# Nanobody Mutations at the Surface of a DUF2203 Family Protein

The target is a DUF2203 family protein from Chloroflexota.

Target sequence: MERRQFTLDEANALVPWLEETFQRLANMRREQTDAQSRLDELLEHRGSNGSSSSNETMQQAQGNVDRLARLMEEGFQDILAEGIIVRDVATGLVDFPSQREGREVFLCWIRGEEPIDFWHETNRGFAHRQPL

Starting nanobody, numbered sequentially along the chain: QVQLQESGGGLVQAGGSLRLSCAKSGRGFVILRMGWFRQAPGKEREFVAAINLYFGSTNYADSVKGRFTILRDKGMNTAYLQMNSLEPEDTAVYYCAAEDLMSGRTGEFQFWGQGTQVTVSS

Co-folded model of the target and the binder:
């Protein structure tokens, strides 16, 4: 199935949204890491303090970990739904399928860049990108 | 935490086939890729194959290209390694591995199974 092809203008229009989305994903990962640490601490002490209050607190910690995982997957899926290829979620590296001189290439963007200034062949990656 | 359980290993004659399965379970992580590694006696663990659970893209070690196929189920909970035309040098413990969506080291697998033995006799 043919995938969406972006003009440079279309891809650039999504950059602020990508910046916000990757920031939100990073924030959720930090929050999830904190929640997991809290859960690990609670599990470590369960045998010495098995009150019903302690069980409710563990249930809340697990629920937070699960909720954040769902939210992160939703954010990732939102990017995929636009037809954007995500190469590295943690660093925010994406490719936009595009046309150049009658053939498919990738417009290349990594979080922190504005505007999109690079492209590469579909069989190459970030290290081989060329100026537009 | 994510748990990985391999199955399908065993003894097979050279030229034969086996299909390994790896089921993931557990909570709290979004898994981007699943893969297979192997370790023969006295050797370093080596990459065999990986599949991206969202894009379906695959990657293979040169030594297994054309003989091995990595597959996933639609539920993204199981990866399979179909191994055809097995050779004695494929004898190894095969490990399933998984990569978290938010890994800061792309291509590095954080979760590992216990391994399953594959023995290819001549």
């Amino acid at each position: 199935m043919e995938r969406r092809q972006f003009t440079l203008d279309e891809a650039n229009a999504l950059v602020p949204w990508l910046e916000e989305t990757f920031q939100r994903l990073a924030n959720m990962r930090r929050e999830q890491t904190d929640a997991q640490s809290r859960l690990d601490e609670l599990l470590e002490h369960r045998g010495s303090n098995g009150s019903s209050s302690s069980n409710e607190t563990m249930q809340q910690a697990q629920g937070n970990v699960d909720r954040l995982a769902r939210l992160m997957e939703e954010g990732f899926q939102d990017i995929l739904a636009e037809g954007i290829i995500v190469r590295d979620v943690a660093t925010g590296l994406v490719d936009f399928p595009s046309q150049r001189e009658g053939r498919e290439v990738f417009l290349c963007w990594i979080r922190g860049e504005e505007p999109i200034d690079f492209w590469h062949e579909t069989n190459r990656g970030f290290a081989h990108r060329q100026p537009l | 935490q994510v748990q990985l359980q391999e199955s399908g290993g065993g003894l097979v004659q050279a030229g034969g086939s086996l299909r390994l399965s790896c089921a993931k379970s557990g909570r709290g992580f979004v898994i981007l890729r699943m893969g297979w590694f192997r370790q023969a006696p006295g050797k370093e663990r080596e990459f065999v194959a990986a599949i991206n659970l969202y894009f379906g893209s695959t990657n293979y070690a040169d030594s297994v290209k054309g003989r091995f196929t990595i597959l996933r189920d639609k539920g993204m909970n199981t990866a399979y390694l179909q191994m055809n035309s097995l050779e004695p040098e494929d004898t190894a413990v095969y490990y399933c591995a998984a990569e978290d969506l938010m890994s800061g080291r792309t291509g590095e697998f954080q979760f590992w199974g216990q391994g399953t033995q594959v023995t290819v006799s001549s």

All structures and binding changes described here are computational predictions, not experimental observations.

## CDR2 and CDR3 near the target's Phe76 and Ala90

Assuming the binder acquires Y54I, the complex is predicted to be far less stable. In the starting design, the initial baseline, Tyr54 of CDR2 hydrogen-bonds to the target's Glu73 and lies against Phe76, Gln77 and Leu80 on the same helix. With isoleucine, no reliable binding arrangement emerges, plausibly because it offers neither the broad ring nor the hydroxyl. The baseline keeps tyrosine.

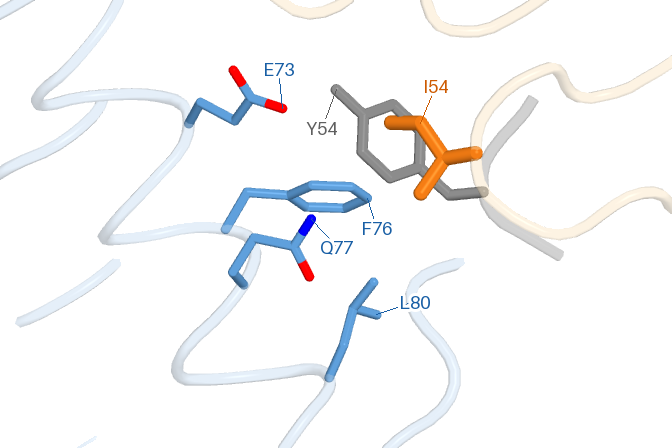
Y54I laid onto the baseline pose near the target's Glu73, Phe76, Gln77 and Leu80, with the old side chain gray, the new one orange and target residues blue. Throughout, dashed lines are the polar contacts of just the one model drawn; the discussion ignores those that don't recur across predictions.

The G104S candidate is expected to bind more strongly than the baseline. Glycine and serine alike only graze the target's Ala90 from this CDR3 position, so the contacts do not explain the gain, although serine may make the loop less flexible. G104S enters the baseline.

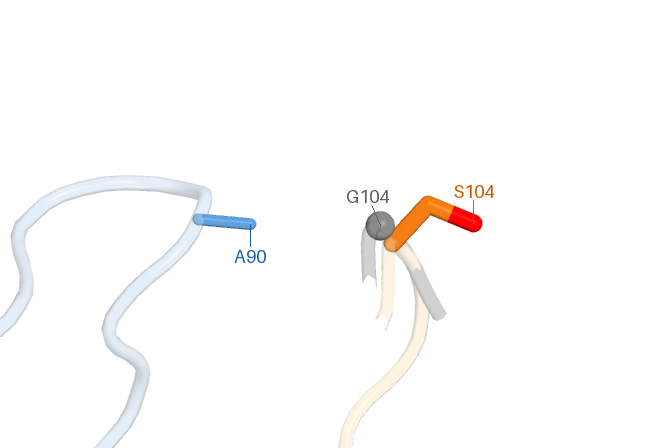
G104S beside the target's Ala90.

The CDR3 mutation L101S greatly weakens predicted binding and is discarded. The binder's Leu101 rests against the target's Phe76 and Val89, whereas the serine candidate cannot be placed with confidence. A short polar side chain probably leaves this hydrophobic patch unfilled.

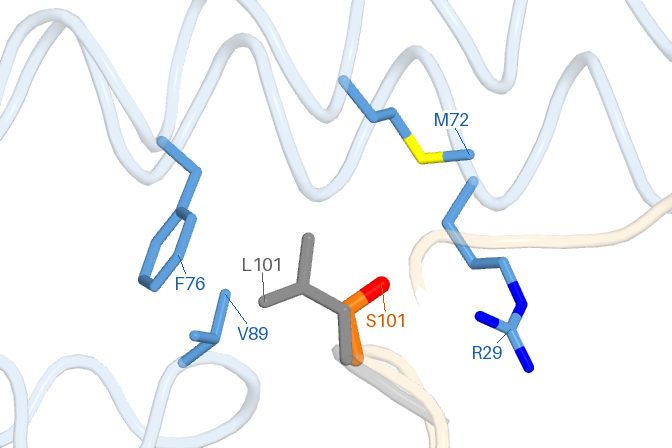
L101S laid onto the baseline pose among the target's Arg29, Met72, Phe76 and Val89.

Predicted affinity for the R105P candidate goes up. Neither residue makes a persistent target contact from this CDR3 position. The binder's neighbouring Thr106 trades a hydrogen bond to the target's Asp88 for packing against it, while the binder's Phe55 loses contact with the target's Ile85. Proline restricts the backbone and may favor a useful loop shape. R105P joins G104S in the baseline.

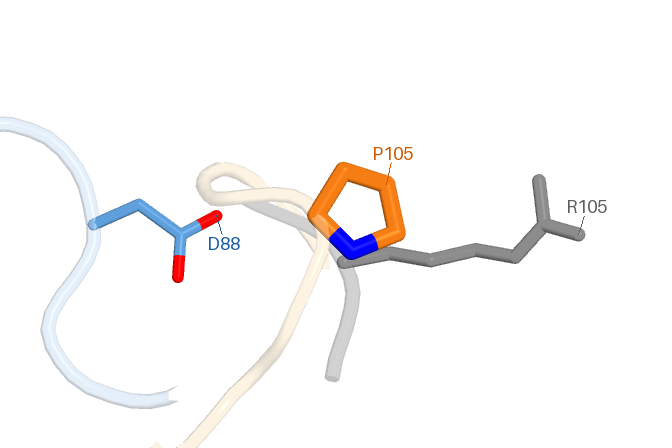
R105P with the target's Asp88.

## CDR1 and the charged contacts

If the binder acquires F29K, the modelled complex is about as stable as before. Phe29 of CDR1 only brushes the target's Arg29, Gln32, Gln36 and Ala69, and lysine brushes just Gln32 and Ala69. The target's Arg29 loses its salt bridge to the binder's Asp100 but gains a backbone hydrogen bond with the binder's Met102, changes that may offset each other. The baseline retains phenylalanine.

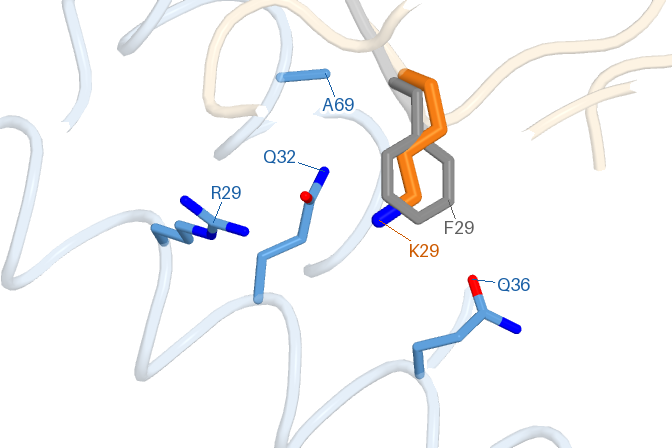
F29K near the target's Arg29, Gln32, Gln36 and Ala69.

A candidate combining G28V, F55L and D100R is expected to bind far more weakly than the baseline and is not retained. In the baseline, the Gly28 backbone hydrogen-bonds to the target's Gln32, Phe55 contacts the target's Leu80, and Asp100 pairs with the target's Arg29. The candidate has no dependable pose. Setting an arginine opposite Arg29 could be repulsive, but the three mutations cannot be judged separately.

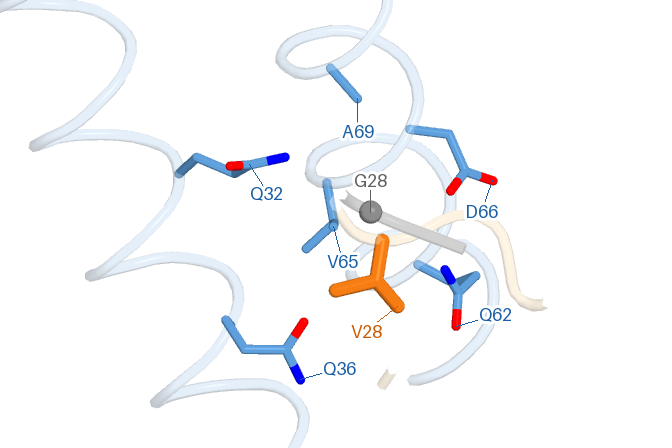
G28V among the target's Gln32, Gln36, Gln62, Val65, Asp66 and Ala69.

Together, R27K in CDR1 and S103D and T106I in CDR3 sharply weaken predicted binding, and the baseline stands. Its Arg27 contacts the target's Gln62 and forms a salt bridge with Asp66, its Ser103 skims the target's Asp88 and Ala90, and its Thr106 leans on Asp88. No trustworthy complex is obtained. An added negative charge or a hydrophobic group might each sit poorly beside Asp88, though neither is tested alone.

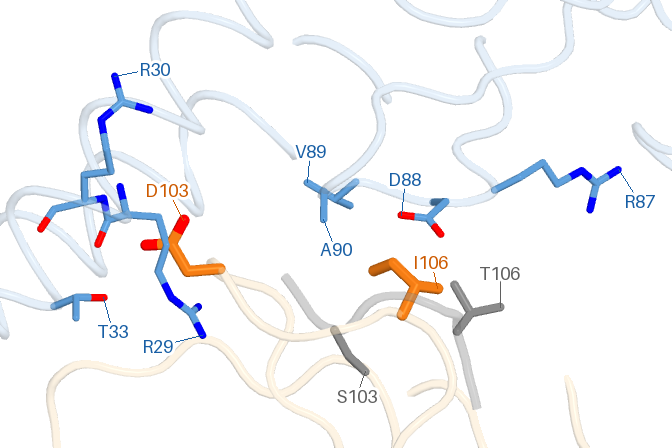
S103D and T106I laid onto the baseline pose near the target's Arg29, Arg30, Thr33, Arg87, Asp88, Val89 and Ala90.

Predicted affinity for the S103R candidate falls steeply. Arginine might seem a good partner for the target's Asp88, yet it forms no salt bridge and, like serine, only skims Asp88 and Ala90. The binder's Thr106 also stops packing against Asp88. The long side chain may disturb the loop or be repelled by the target's nearby Arg87, but the contacts only partly account for so large a loss. Ser103 stays.

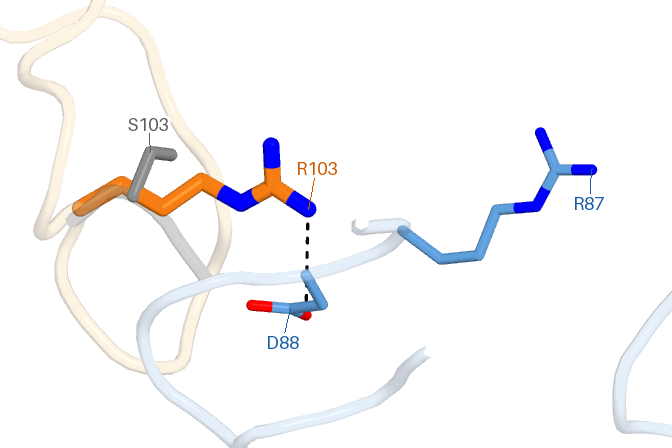
S103R beside the target's Arg87 and Asp88.

## CDR1 and CDR2 along the target helices

Should the binder acquire F29T, Y54N and T106H, the complex is computed to be much less stable, with no well-defined pose. The mutations affect the light contacts of Phe29, the hold of Tyr54 on the target helix from Glu73 to Leu80, and the packing of Thr106 against the target's Asp88. Loss of the tyrosine ring is a likely contributor, given Y54I, but is not isolated here. None of the three is kept.

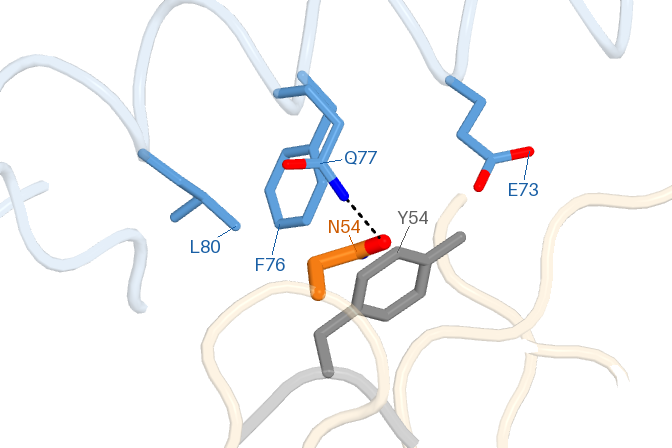
Y54N facing the target's Glu73, Phe76, Gln77 and Leu80.

The G28S candidate is predicted to bind about as strongly as the baseline. Serine preserves the backbone hydrogen bond from this CDR1 position to the target's Gln32 and adds hydrogen bonds to Gln62 and Asp66. Such bonds may do little more than replace those that polar surface groups already make with water. The baseline is unchanged.

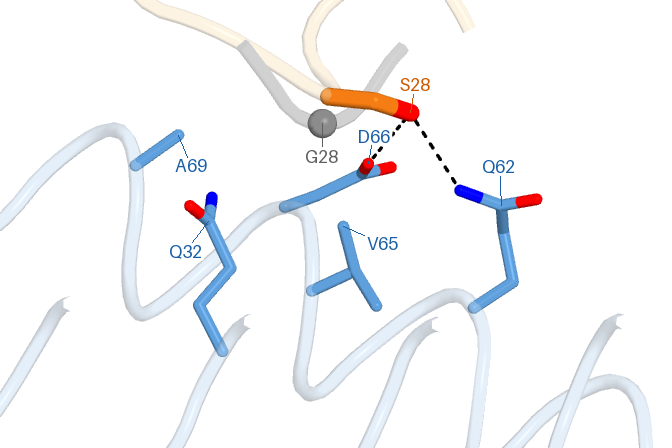
G28S among the target's Gln32, Gln62, Val65, Asp66 and Ala69.

G28N, Y54Q and L101F, one in each binding loop, together weaken predicted binding severely and are discarded. The candidate finds no convincing placement. Besides altering the position that bonds to the target's Gln32, it replaces both Tyr54 and Leu101, which share the target's Phe76. Glutamine lacks a ring and phenylalanine may fit the leucine's space poorly, but their individual effects are unresolved.

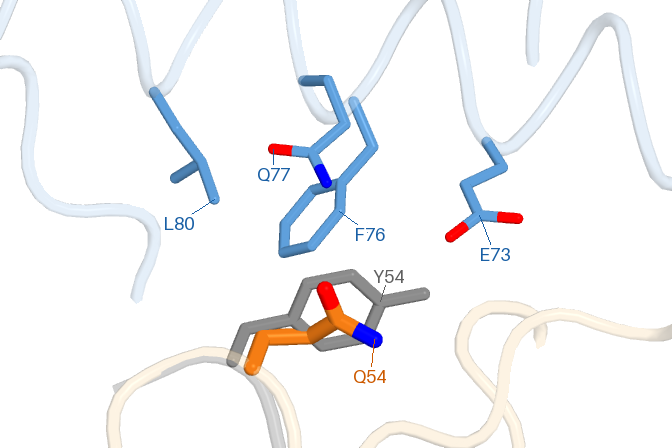
Y54Q laid onto the baseline pose near the target's Glu73, Phe76, Gln77 and Leu80.

Predicted affinity for the F29Y candidate stays about the same. Tyrosine makes glancing contact with the target's Arg29, Gln36 and Ala69, loses the slight touch on Gln32, and gains no hydrogen bond. Together with F29K, this suggests that the binder's position 29 is peripheral and tolerates different large side chains. Phenylalanine remains.

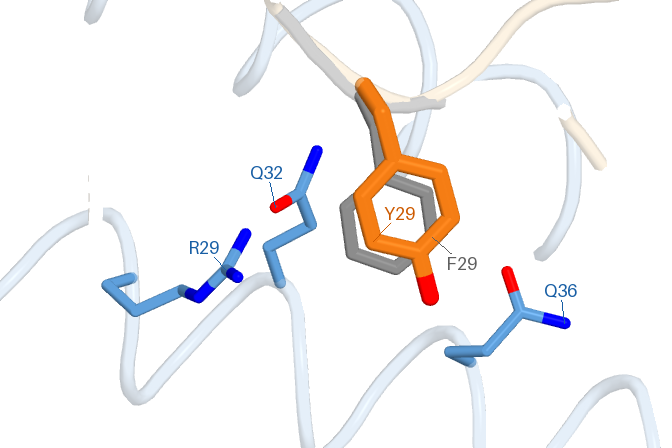
F29Y beside the target's Arg29, Gln32 and Gln36.

Assuming the binder acquires Y54D, D100E and S104F, the complex is expected to be far less stable, and its geometry is uncertain. Aspartate replaces the tyrosine ring with a negative charge near the target's Glu73. Glutamate lengthens the side chain that pairs with the target's Arg29, and phenylalanine adds bulk beside the target's Ala90. The first seems the most disruptive, although any could contribute. The baseline is retained.

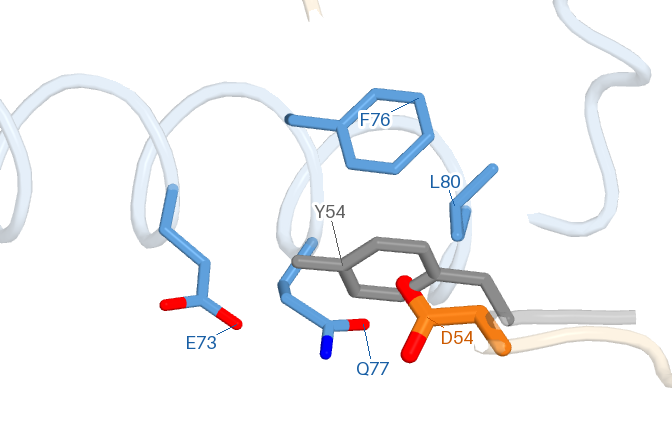
Y54D laid onto the baseline pose near the target's Glu73, Phe76, Gln77 and Leu80.

The V30S candidate is computed to bind less strongly than the baseline. Val30 of CDR1 packs against the target's Ala69 and Glu73. Serine keeps the Glu73 contact and hydrogen-bonds to both Glu73 and the Ala69 backbone, but no longer packs against Ala69. The binder's Phe29 settles closer to the target's Arg29 and Gln36, while Gly28 loses its bond to the target's Gln32 and Leu101 loses contact with the target's Val89. Valine's nonpolar bulk appears to seat the binder better than the extra hydrogen bonds do, and it is kept.

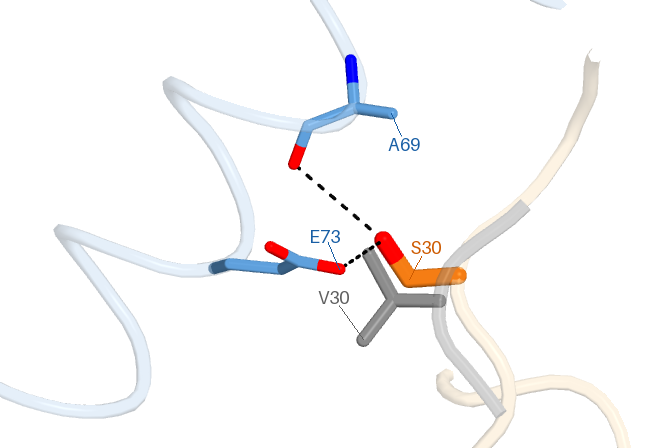
V30S against the target's Ala69 and Glu73.

## The loops near the target's Asp66 and Leu80

Introduced together, G28S in CDR1, F55D in CDR2 and F109Y in CDR3 strengthen predicted binding, and all three enter the baseline. Ser28 keeps the backbone bond to the target's Gln32 and adds a hydrogen bond to Gln62, while the binder's Arg27 stops packing against the target's Asp66. Asp55 gives up phenylalanine's contact with the target's Leu80, and position 109 has no steady target contact before or after. Since G28S alone made little difference, the other mutations may matter, but the contacts do not show how.

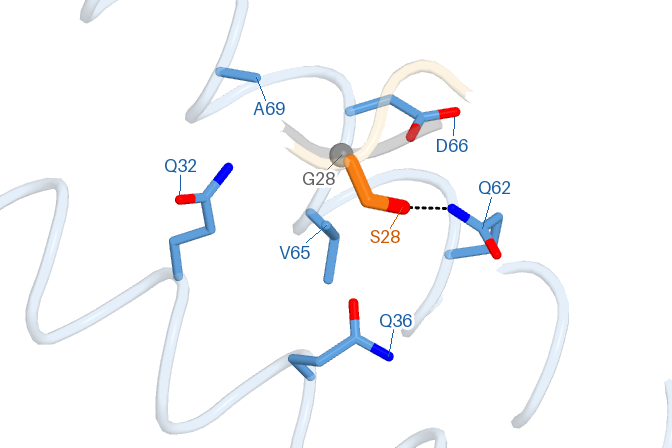
G28S with the target's Gln32, Gln36, Gln62, Val65, Asp66 and Ala69.

Predicted affinity for the Y54R candidate drops sharply, and no credible pose is found. Arginine could in principle pair with the target's Glu73, but tyrosine both bonds to and packs against that residue while also covering Phe76, Gln77 and Leu80. Neither a hydrophobic isoleucine nor a complementary charge substitutes for it, which suggests that the flat ring with its polar tip suits this site. Tyr54 stays.

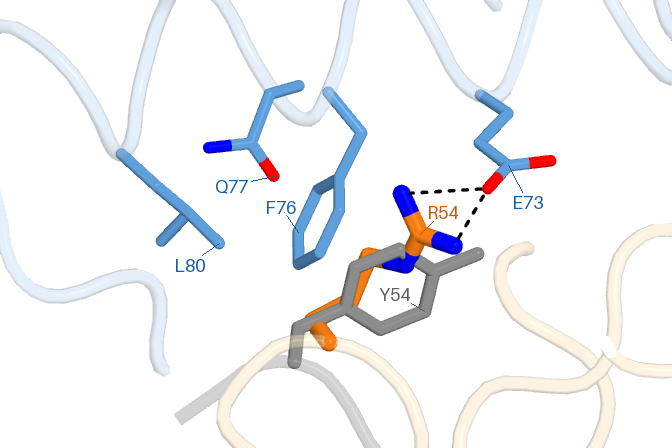
Y54R facing the target's Glu73, Phe76, Gln77 and Leu80.

If the binder reverts at position 28 through S28G, the modelled complex is about equally stable. Glycine loses the bond to the target's Gln62, but its backbone bonds to Gln32 and Asp66. The binder's Arg27 again packs against Asp66, and Leu101 takes over from Met102 in contacting the target's Met72. The earlier gain therefore probably comes from F55D, F109Y or both. The baseline keeps Ser28.

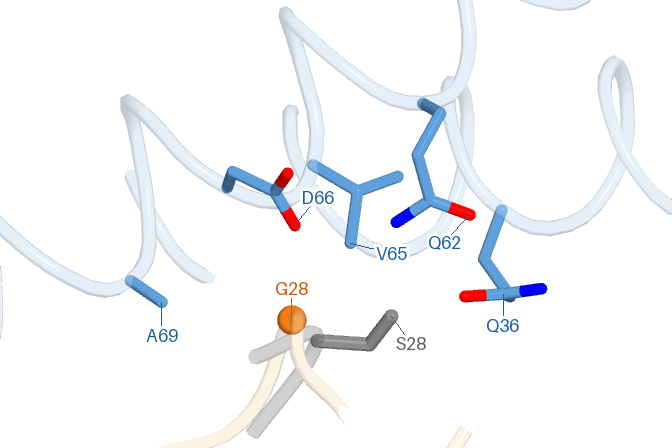
S28G among the target's Gln36, Gln62, Val65, Asp66 and Ala69.

The R27K candidate is expected to bind about as strongly as the baseline. In this background, the binder's Arg27 only grazes the target's Asp66 and Ala69, whereas lysine packs against Asp66. Either positive side chain seems acceptable beside this acidic residue. The result hints that the earlier loss with R27K, S103D and T106I arose in CDR3, although the baseline has since changed. Arginine is retained.

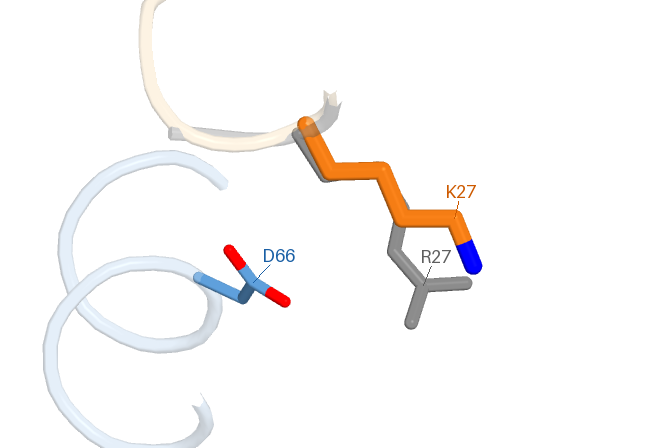
R27K beside the target's Asp66.

## The interface as a whole

The best design carries G28S, F55D, G104S, R105P and F109Y. It is predicted to bind far more strongly than the starting nanobody, with a confidently modelled interface.

Final sequence: QVQLQESGGGLVQAGGSLRLSCAKSGRSFVILRMGWFRQAPGKEREFVAAINLYDGSTNYADSVKGRFTILRDKGMNTAYLQMNSLEPEDTAVYYCAAEDLMSSPTGEYQFWGQGTQVTVSS

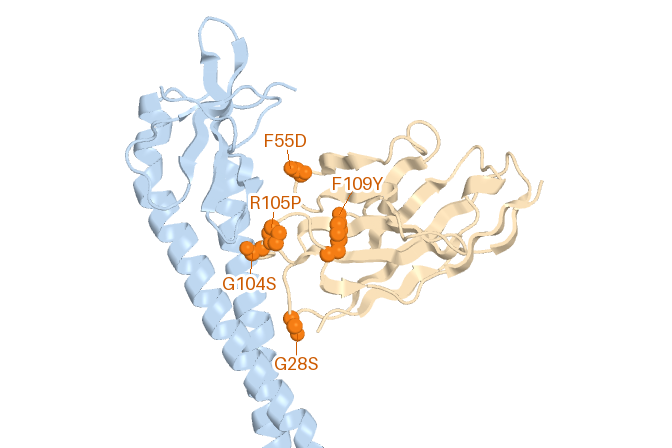
The whole final complex, with the target pale blue, the binder pale orange and the side chains that differ from the start as orange spheres.

The predictions favor a binder that covers the target's Phe76 and its neighbours. This calls for tyrosine at binder position 54, reaching from Glu73 to Leu80, and for leucine at 101, spanning Phe76 and Val89. A small hydrophobic residue, valine, suits position 30 against the target's Ala69 and Glu73. The binder's Leu32, on Phe76, and Met102, on Arg29, Met72 and Val89, extend this surface, though neither is varied.

Around this core, the favored design pairs Asp100 with the target's Arg29 and rests Thr106 on the target's Asp88, although neither binder position is tested alone. Glycine or serine at 28 supplies a backbone hydrogen bond to the target's Gln32. Position 27 accepts arginine or lysine, and position 29 accepts phenylalanine, tyrosine or lysine. Serine at 104, proline at 105 and the combination of Asp55 with Tyr109 are favored despite making little or no direct contact.

The predictions argue against replacing Tyr54, exchanging Val30 or Leu101 for a small polar residue, or placing arginine at 103. On this target, extra hydrogen bonds and apparently complementary charges do not by themselves improve predicted binding, and preserving the aromatic and hydrophobic packing appears to matter more.